# Designing an antibody against a Sulfolobaceae DUF302 protein

The target is a DUF302 domain-containing protein from Sulfolobaceae: MKEIVIKTELPYNYKKLKGFFISPGVLRLFYDAKSIEVAGNLSYIINNKYNAIVYFSMSDIVWEIYSKNNKLKNKISIWLYPIINDNTGLHLKFETSRILPLKRTLESEVKAEVELLKSLLDALRRF

The starting antibody Fv, numbered sequentially along each chain: VH: EVHLVESGGGLVQPGRSLRLSCAASGFTLEFSAMHWVRQAPGKGLEWVSDINIFGDNTGYADSVKGRFTVSRDNAKNSLYLQMNSLRGEDTAIYYCAKLEFFLRGGVYFYMDVWGQGTTVTVSS VL: DIQMTQSPILLSASVGDRVTITCRASQSIGFNLNWYQQRTNGSPRLLIYAADNLQSGVPSRFSGSGSGTDFTLTINSLQPDDEADYYCQQFNYSGPATFGAGTRLEIK

Backbone model:
């Protein structure tokens, strides 16, 4: 599987962010999710098509997205850790089984999604 | 499965206080932005107050600022509106609503789940 | 503040008709416009978000269009259950949400 690793800092407290990253709101960031249905505890159906599950692995929050053929499409590993000034370090590992796009293009897309994440958190802070 | 249920409405005299509650089920209030919207008899919808996903930023309409306070209790999964110094113009059905978002080149917000409402009547 | 002007205030139509309700913002709001339905003695219900996205569970006879300042809600093949008040709402996150005054749709 292709792998992209992003390391960045978020100007938010670690405890406040943890709940967001285990919530299905994260799926809207990685997919153009028009529908998210609860399929079970920490289990979801996206757009009547993909199955997503979330779990903890050591300190990581892990999302796995499966095709309707039960094949792993994406795996997103999220490690949050406290840093100075009550901020949070983010280590995000994005894995995909997709052959395309090329790794450089995929890396640019994931970086853009992380910047959109920062904008989303800033907007959600105000409301 | 996602539900909001308001309570605490009633008939009160002007100048008195009332506390509204909004109980949430099917989702966690702690990481949700929540809004209070009211509707006076025969009138349209008016935004009243909000609390952000972190619970550290609140907003109020000018007509209620200084008199109303929004809060939440994460342990009870409940949202509150404390209404002090009530006036006749505060007479309305009060709804709580859950904020949701949509991402496509930007962030778009909407109120996807509403409670049934609770009626507040301020009259002598 | 962004003012939302909704028209018509009252609309009377028959089952099967195609009806339109318009909403105008006092300044450009991009696609930051939502539509809600409220039946008699009911709570508001989301129909359309971000101008033209149909909420899950809303019948496909409802549609939204527009951007900037001019927006339209369309109901194709009007049904008896569509008798309600309809509200537009701007919700850009730079200020408080603002609702239109509403349109009452009566079925005759």
């Amino acid at each position: 599987m292709k792998e992209i690793v992003i390391k960045t800092e978020l100007p938010y407290n670690y405890k406040k962010l943890k709940g967001f990253f285990i919530s299905p709101g994260v799926l809207r960031l990685f997919y153009d999710a028009k529908s998210i249905e609860v399929a079970g505890n920490l289990s979801y159906i996206i757009n009547n098509k993909y199955n997503a599950i979330v779990y903890f692995s050591m300190s990581d929050i892990v999302w796995e997205i499966y095709s309707k053929n039960n094949k792993l499409k994406n795996k997103i590993s999220i490690w949050l850790y406290p840093i100075i000034n009550d901020n949070t370090g983010l280590h995000l590992k994005f894995e995909t089984s997709r052959i395309l796009p090329l790794k450089r293009t995929l890396e640019s897309e994931v970086k853009a999604e992380v910047e959109l994440l920062k904008s989303l958190l800033d907007a959600l802070r105000r409301f | 499965e996602v539900h909001l249920v308001e309570s605490g409405g009633g008939l009160v005299q002007p100048g008195r206080s009332l506390r509204l509650s909004c109980a949430a089920s099917g989702f966690t209030l702690e990481f949700s932005a929540m809004h209070w919207v009211r509707q006076a008899p025969g009138k349209g919808l008016e935004w009243v107050s909000d609390i952000n996903i972190f619970g550290d930023n609140t907003g109020y309409a000018d007509s209620v600022k200084g008199r109303f306070t929004v809060s939440r209790d994460n342990a009870k999964n409940s949202l509150y509106l404390q209404m002090n110094s009530l006036r006749g113009e505060d007479t309305a059905i009060y709804y709580c609503a859950k904020l949701e978002f949509f991402l496509r080149g930007g962030v778009y917000f909407y109120m996807d789940v509403w409670g049934q409402g609770t009626t507040v009547t301020v009259s002598s | 503040d962004i003012q939302m002007t909704q028209s018509p205030i009252l609309l009377s139509a028959s089952v099967g008709d195609r009806v339109t309700i318009t909403c105008r913002a006092s300044q450009s709001i991009g696609f930051n416009l939502n539509w809600y339905q409220q039946r008699t003695n009911g709570s508001p219900r989301l129909l359309i978000y971000a101008a033209d996205n149909l909420q899950s569970g809303v019948p496909s006879r409802f549609s939204g269009s527009g951007s900037g300042t001019d927006f339209t809600l369309t109901i194709n093949s009007l049904q008896p259950d569509d008798e309600a008040d309809y509200y537009c709402q701007q919700f850009n996150y730079s200020g408080p949400a603002t609702f239109g005054a509403g349109t009452r749709l009566e079925i005759k």

All structures and effects on binding described here come from a computer model's assessment of the interface, and none is measured.

## CDR-H2 and the end of the target chain

What happens with H:N57D? H:N57 hydrogen-bonds to the backbone of R126 (H: and L: mark the antibody's heavy and light chains; target residues have no prefix). The mutant ranks lower than the starting design, which remains the template, the best design so far. The model cannot place it reliably. Aspartate lacks asparagine's hydrogen-bond donor and adds a charge beside H:D56, either of which could matter.

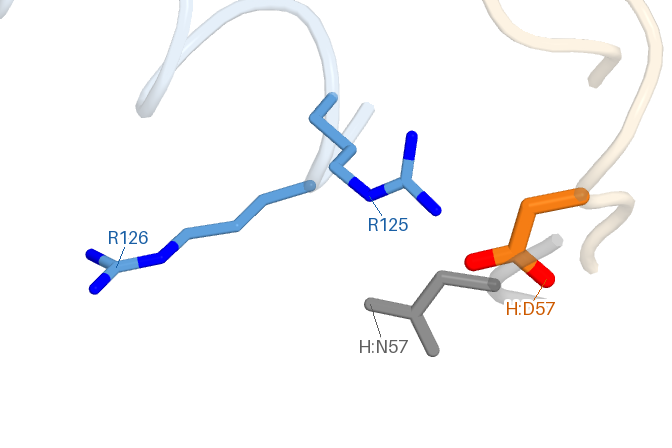
H:N57D near R125 and R126, with the old side chain gray, the new one orange and target residues blue. Here and below, any dashes link polar atoms that lie close in one sampled model; some don't hold up in repeat predictions, and the text doesn't count them.

Can H:F54L stand in for a ring that rests against Y12, K16 and R125? This mutation is predicted to be deleterious, and its pose is uncertain. Leucine is hydrophobic too, but may lack the broad face needed to cover the long lysine and arginine side chains.

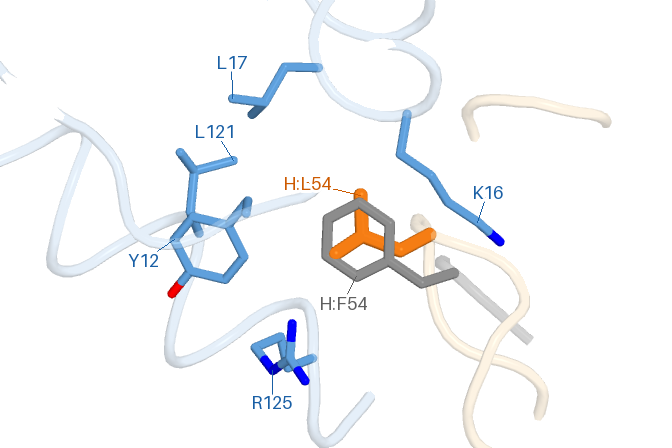
H:F54L with Y12, K16, L17, L121 and R125.

## Around F127

H:A33, in CDR-H1, touches F127, the target's last residue. What does removing its methyl group with H:A33G do? The mutant scores above the template and replaces it. H:G33 only grazes F127, and H:N52 loses a backbone hydrogen bond to that residue, but H:F31 gains contact with I22, S23 and P24. The extra room or flexibility may let the loop settle better against the target.

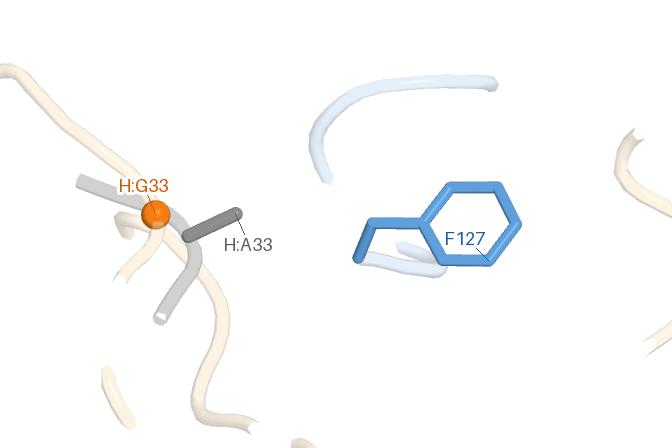
H:A33G beside F127.

In CDR-H3, H:F109 lies against A123, L124 and F127. How does H:F109Y fare? It ranks far lower, and no dependable pose emerges. Tyrosine adds only a hydroxyl, but burying that group among nonpolar side chains without a hydrogen-bond partner would be costly.

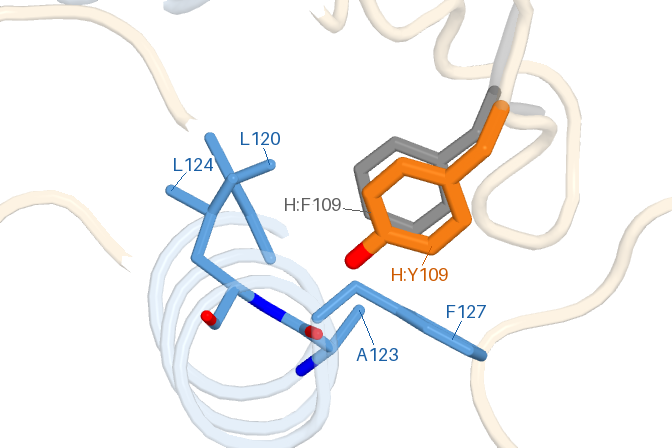
H:F109Y overlaid on the template's pose, with L120, A123, L124 and F127.

## The K16 and R28 patches

Would H:F54Q suit the patch formed by Y12, K16 and R125, given that glutamine can form hydrogen bonds? The mutation is predicted to be strongly deleterious. H:Q54 keeps only K16, the salt bridge from H:D56 to K16 disappears, and H:F31 leaves I22 and P24. New contacts from H:N57 to R126 and H:V107 to S119 do not compensate, suggesting that the ring helps seat its neighbors too.

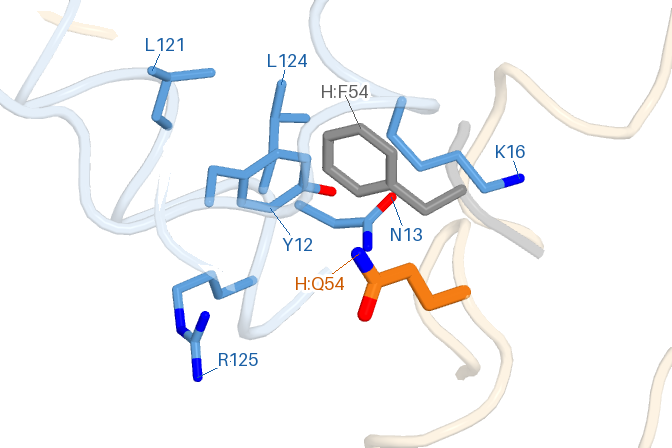
H:F54Q with Y12, N13, K16, L121, L124 and R125.

What about H:F54V, which offers the same three residues a compact, nonpolar side chain? It scores far below the template. Valine also reaches only K16, although H:F101 picks up F20 and H:V107 picks up S119. It is probably too short to span the patch.

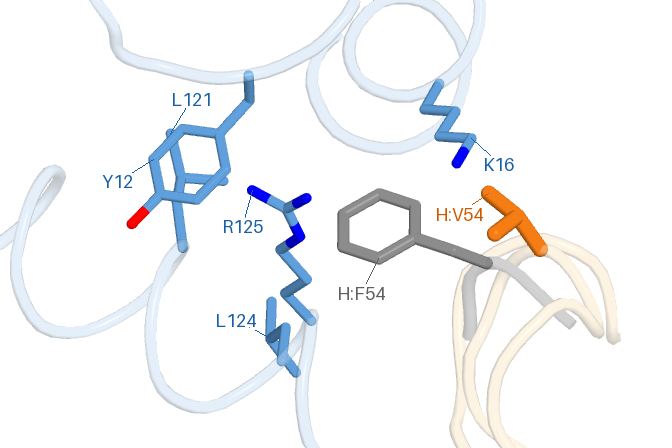
H:F54V with Y12, K16, L121, L124 and R125.

H:F101, in CDR-H3, meets G25, R28 and L120. Glycine frees the backbone at the price of the side chain, so how does H:F101G come out? It ranks far lower, with no trustworthy placement. The ring likely fills a space between target helices that glycine leaves empty.

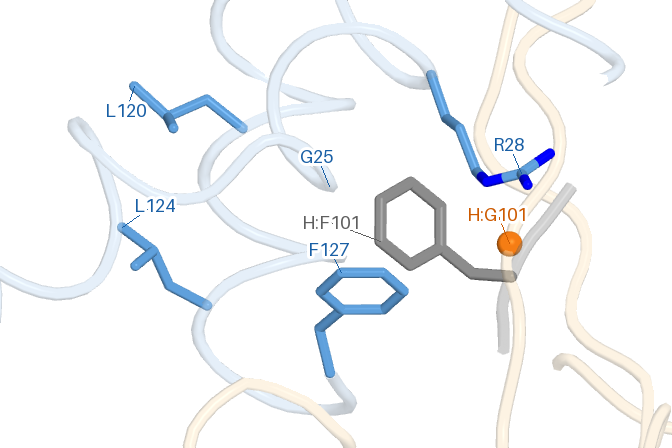
H:F101G with G25, R28, L120, L124 and F127.

And if H:F54W puts a larger ring system against Y12, K16 and R125? The mutation is predicted to be beneficial, and this mutant becomes the template. H:W54 covers K16, L124 and R125, while H:N57 gives up its hydrogen bond to R126. The wide indole plausibly bridges the two helices, lying against leucine and the hydrocarbon stems of the basic residues.

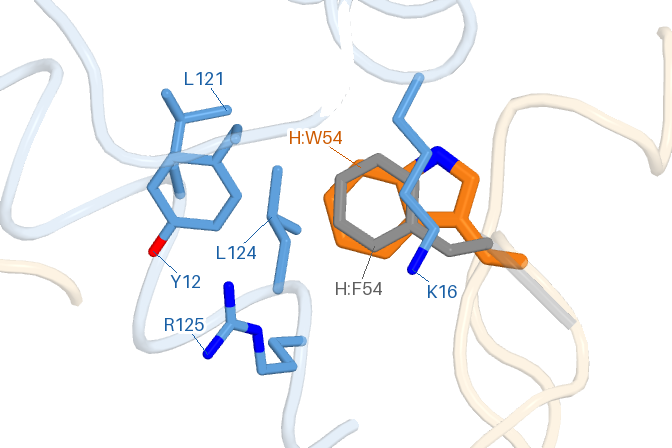
H:F54W with Y12, K16, L121, L124 and R125.

## CDR-H1 and the CDR3 loops

H:F31 now rests on I22, S23 and P24. What follows from placing a charge there with H:F31D? The mutant scores below the template. Aspartate merely brushes S23 and P24, and this uncharged stretch probably offers little in return for stripping water from a carboxylate.

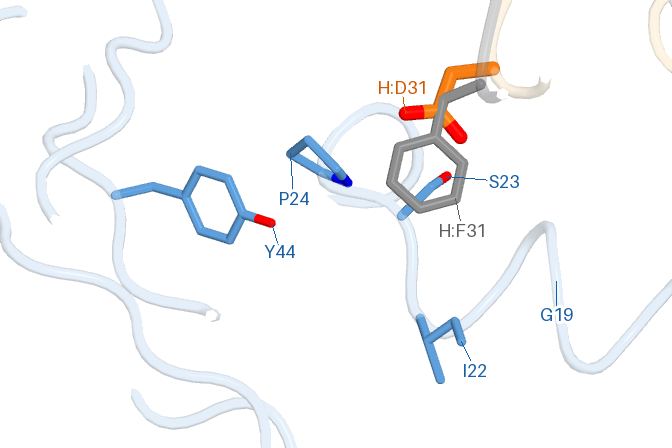
H:F31D with G19, I22, S23, P24 and Y44.

How does H:F101Y affect a position that currently contacts G25, R28, L120 and L124? It is predicted to be neutral, so the template stands. Tyrosine keeps all but G25, and L:Y93 gains contact with A123. The ring seems to do the work, with the hydroxyl simply tolerated.

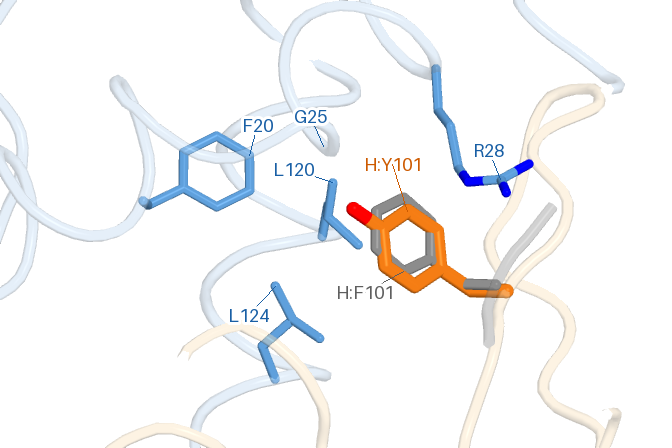
H:F101Y with F20, G25, R28, L120 and L124.

In CDR-L3, L:G95 makes only glancing contact with F127. Does L:G95Q change anything? The mutant ranks about level with the template and is not carried forward. Glutamine is just as marginal a neighbor of F127, so the added side chain apparently finds little to hold.

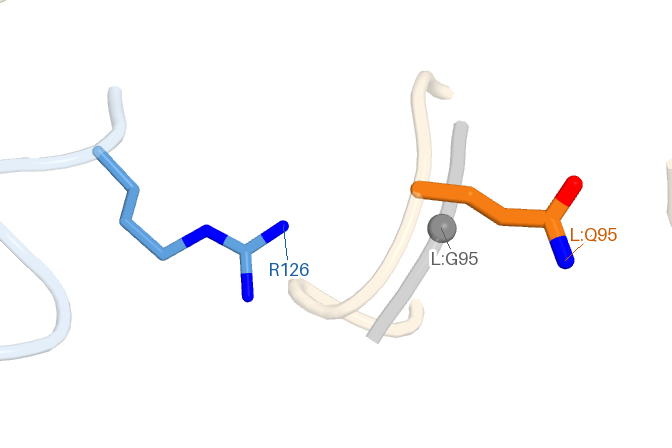
L:G95Q near R126.

With H:W54 in place, H:F109 still meets A123, L124 and F127. What does H:F109Y do in this setting? Once more it is predicted to be strongly deleterious, and the pose is unreliable. The same result on two templates points to a local problem with the hydroxyl.

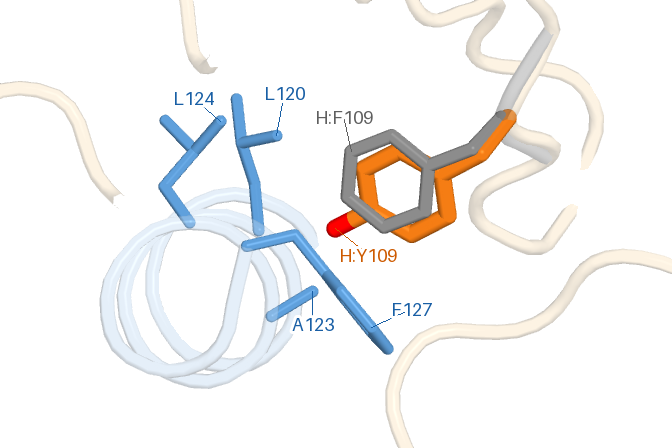
H:F109Y overlaid on the current template's pose, with L120, A123, L124 and F127.

## CDR-H2 and the basic residues

H:W54 lies on K16, L124 and R125, so what happens when H:W54E brings a negative charge to these positive side chains? The mutant ranks far lower and cannot be positioned with confidence. Any charge attraction seemingly fails to replace the lost aromatic surface.

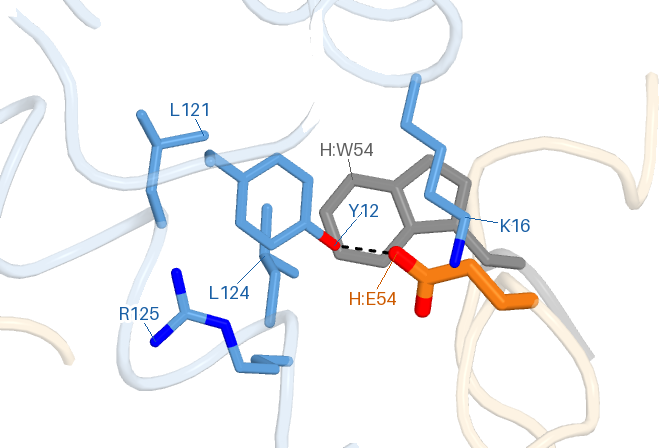
H:W54E with Y12, K16, L121, L124 and R125.

How does H:W54S, small and uncharged, do against K16, L124 and R125? It too scores far below the template. Serine touches only K16. H:N57 gains contact with R126, but H:N52 no longer packs against R125, nor H:V107 against A123. As with valine, too little side chain probably remains to bridge the helices.

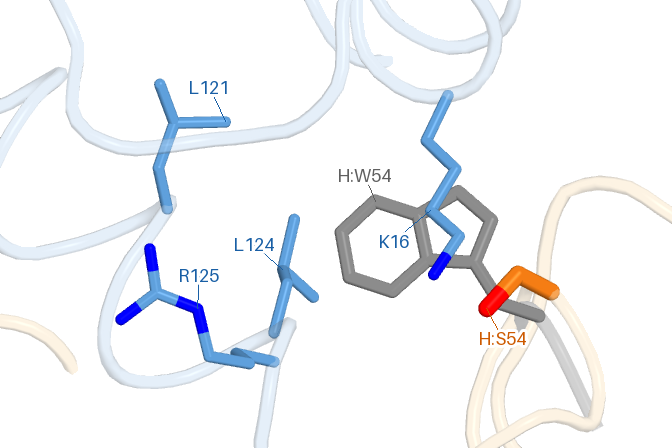
H:W54S with K16, L121, L124 and R125.

## CDR-H1 and the surface near P24

H:S32 has no consistent target contact, while H:F101 meets G25, R28, L120 and L124. What do H:S32Y and H:F101Y do together? The double mutant ranks higher and becomes the template. H:Y32 just skims P24, H:Y101 retains R28, L120 and L124, and H:L103 gains contact with R28. Since H:F101Y alone is neutral, H:S32Y seems to contribute, either by itself or through the pairing. Its faint contact does not explain the gain.

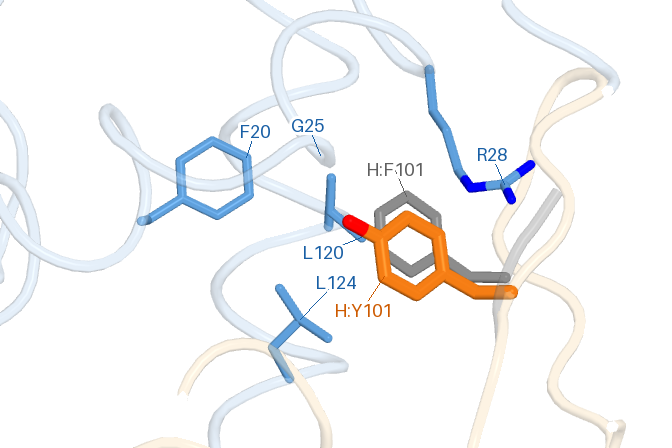
H:F101Y in the double mutant, with F20, G25, R28, L120 and L124.

Is a branched hydrophobic side chain, through H:F31I, a match for the ring on I22, S23 and P24? The mutant scores far below the template and is set aside. Isoleucine shifts to P24 and G25. H:E30 reaches S23, H:V107 reaches S119, and H:Y101 forms a hydrogen bond with R28 involving backbone. However, H:W54 loses L121, H:L99 loses F127 and H:L103 loses R28. Isoleucine fares poorly as aspartate does, suggesting that the flat ring matters beyond its hydrophobicity.

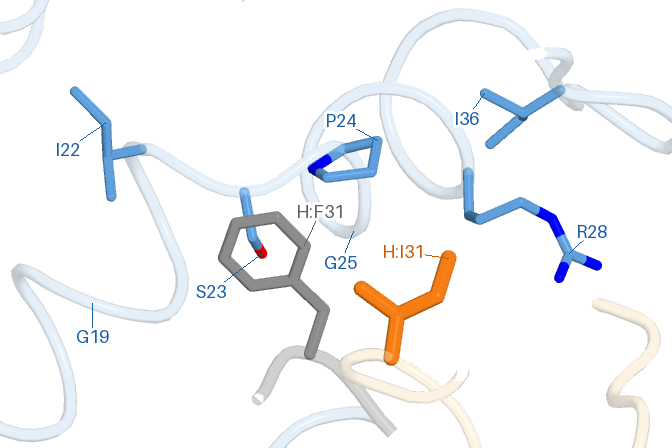
H:F31I with G19, I22, S23, P24, G25, R28 and I36.

## What the target asks of a binder

The best design carries H:S32Y, H:A33G, H:F54W and H:F101Y, and ranks far higher than the start, with a confidently predicted interface.

Its sequence is: VH: EVHLVESGGGLVQPGRSLRLSCAASGFTLEFYGMHWVRQAPGKGLEWVSDINIWGDNTGYADSVKGRFTVSRDNAKNSLYLQMNSLRGEDTAIYYCAKLEYFLRGGVYFYMDVWGQGTTVTVSS VL: DIQMTQSPILLSASVGDRVTITCRASQSIGFNLNWYQQRTNGSPRLLIYAADNLQSGVPSRFSGSGSGTDFTLTINSLQPDDEADYYCQQFNYSGPATFGAGTRLEIK

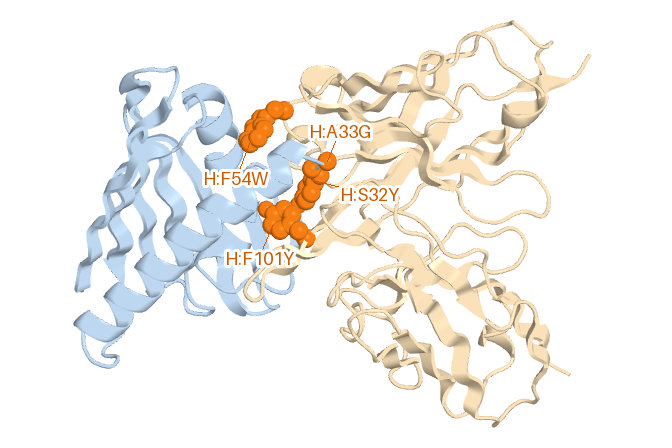
The final complex, with the target pale blue, the antibody pale orange and side chains that differ from the start as orange spheres.

The predictions favor aromatic rings at four heavy-chain positions. H:54 does best with tryptophan, which in the final model covers Y12, K16, L121 and R125 and hydrogen-bonds to the K16 backbone. H:31 favors phenylalanine against I22, S23 and P24. H:101 accepts phenylalanine or tyrosine against R28, L120 and L124, whereas H:109 favors phenylalanine against A123, L124 and F127. Glycine is preferred to alanine at H:33, and tyrosine at H:32 is favored alongside H:Y101.

Around these rings, H:L99 and L:F91 contact F127, while H:I53, H:L103 and H:V107 line the target's last helix. H:N52 and H:N57 hydrogen-bond to the R125 backbone, and salt bridges join H:D56 to K16 and H:E100 to R28. Of these supporting positions, only H:57 is tested.

The predictions argue against smaller, nonaromatic replacements at H:31, H:54 and H:101, a hydroxyl at H:109, and aspartate at H:57. Even beside basic target residues, they favor keeping a broad ring over trading it for an opposite charge.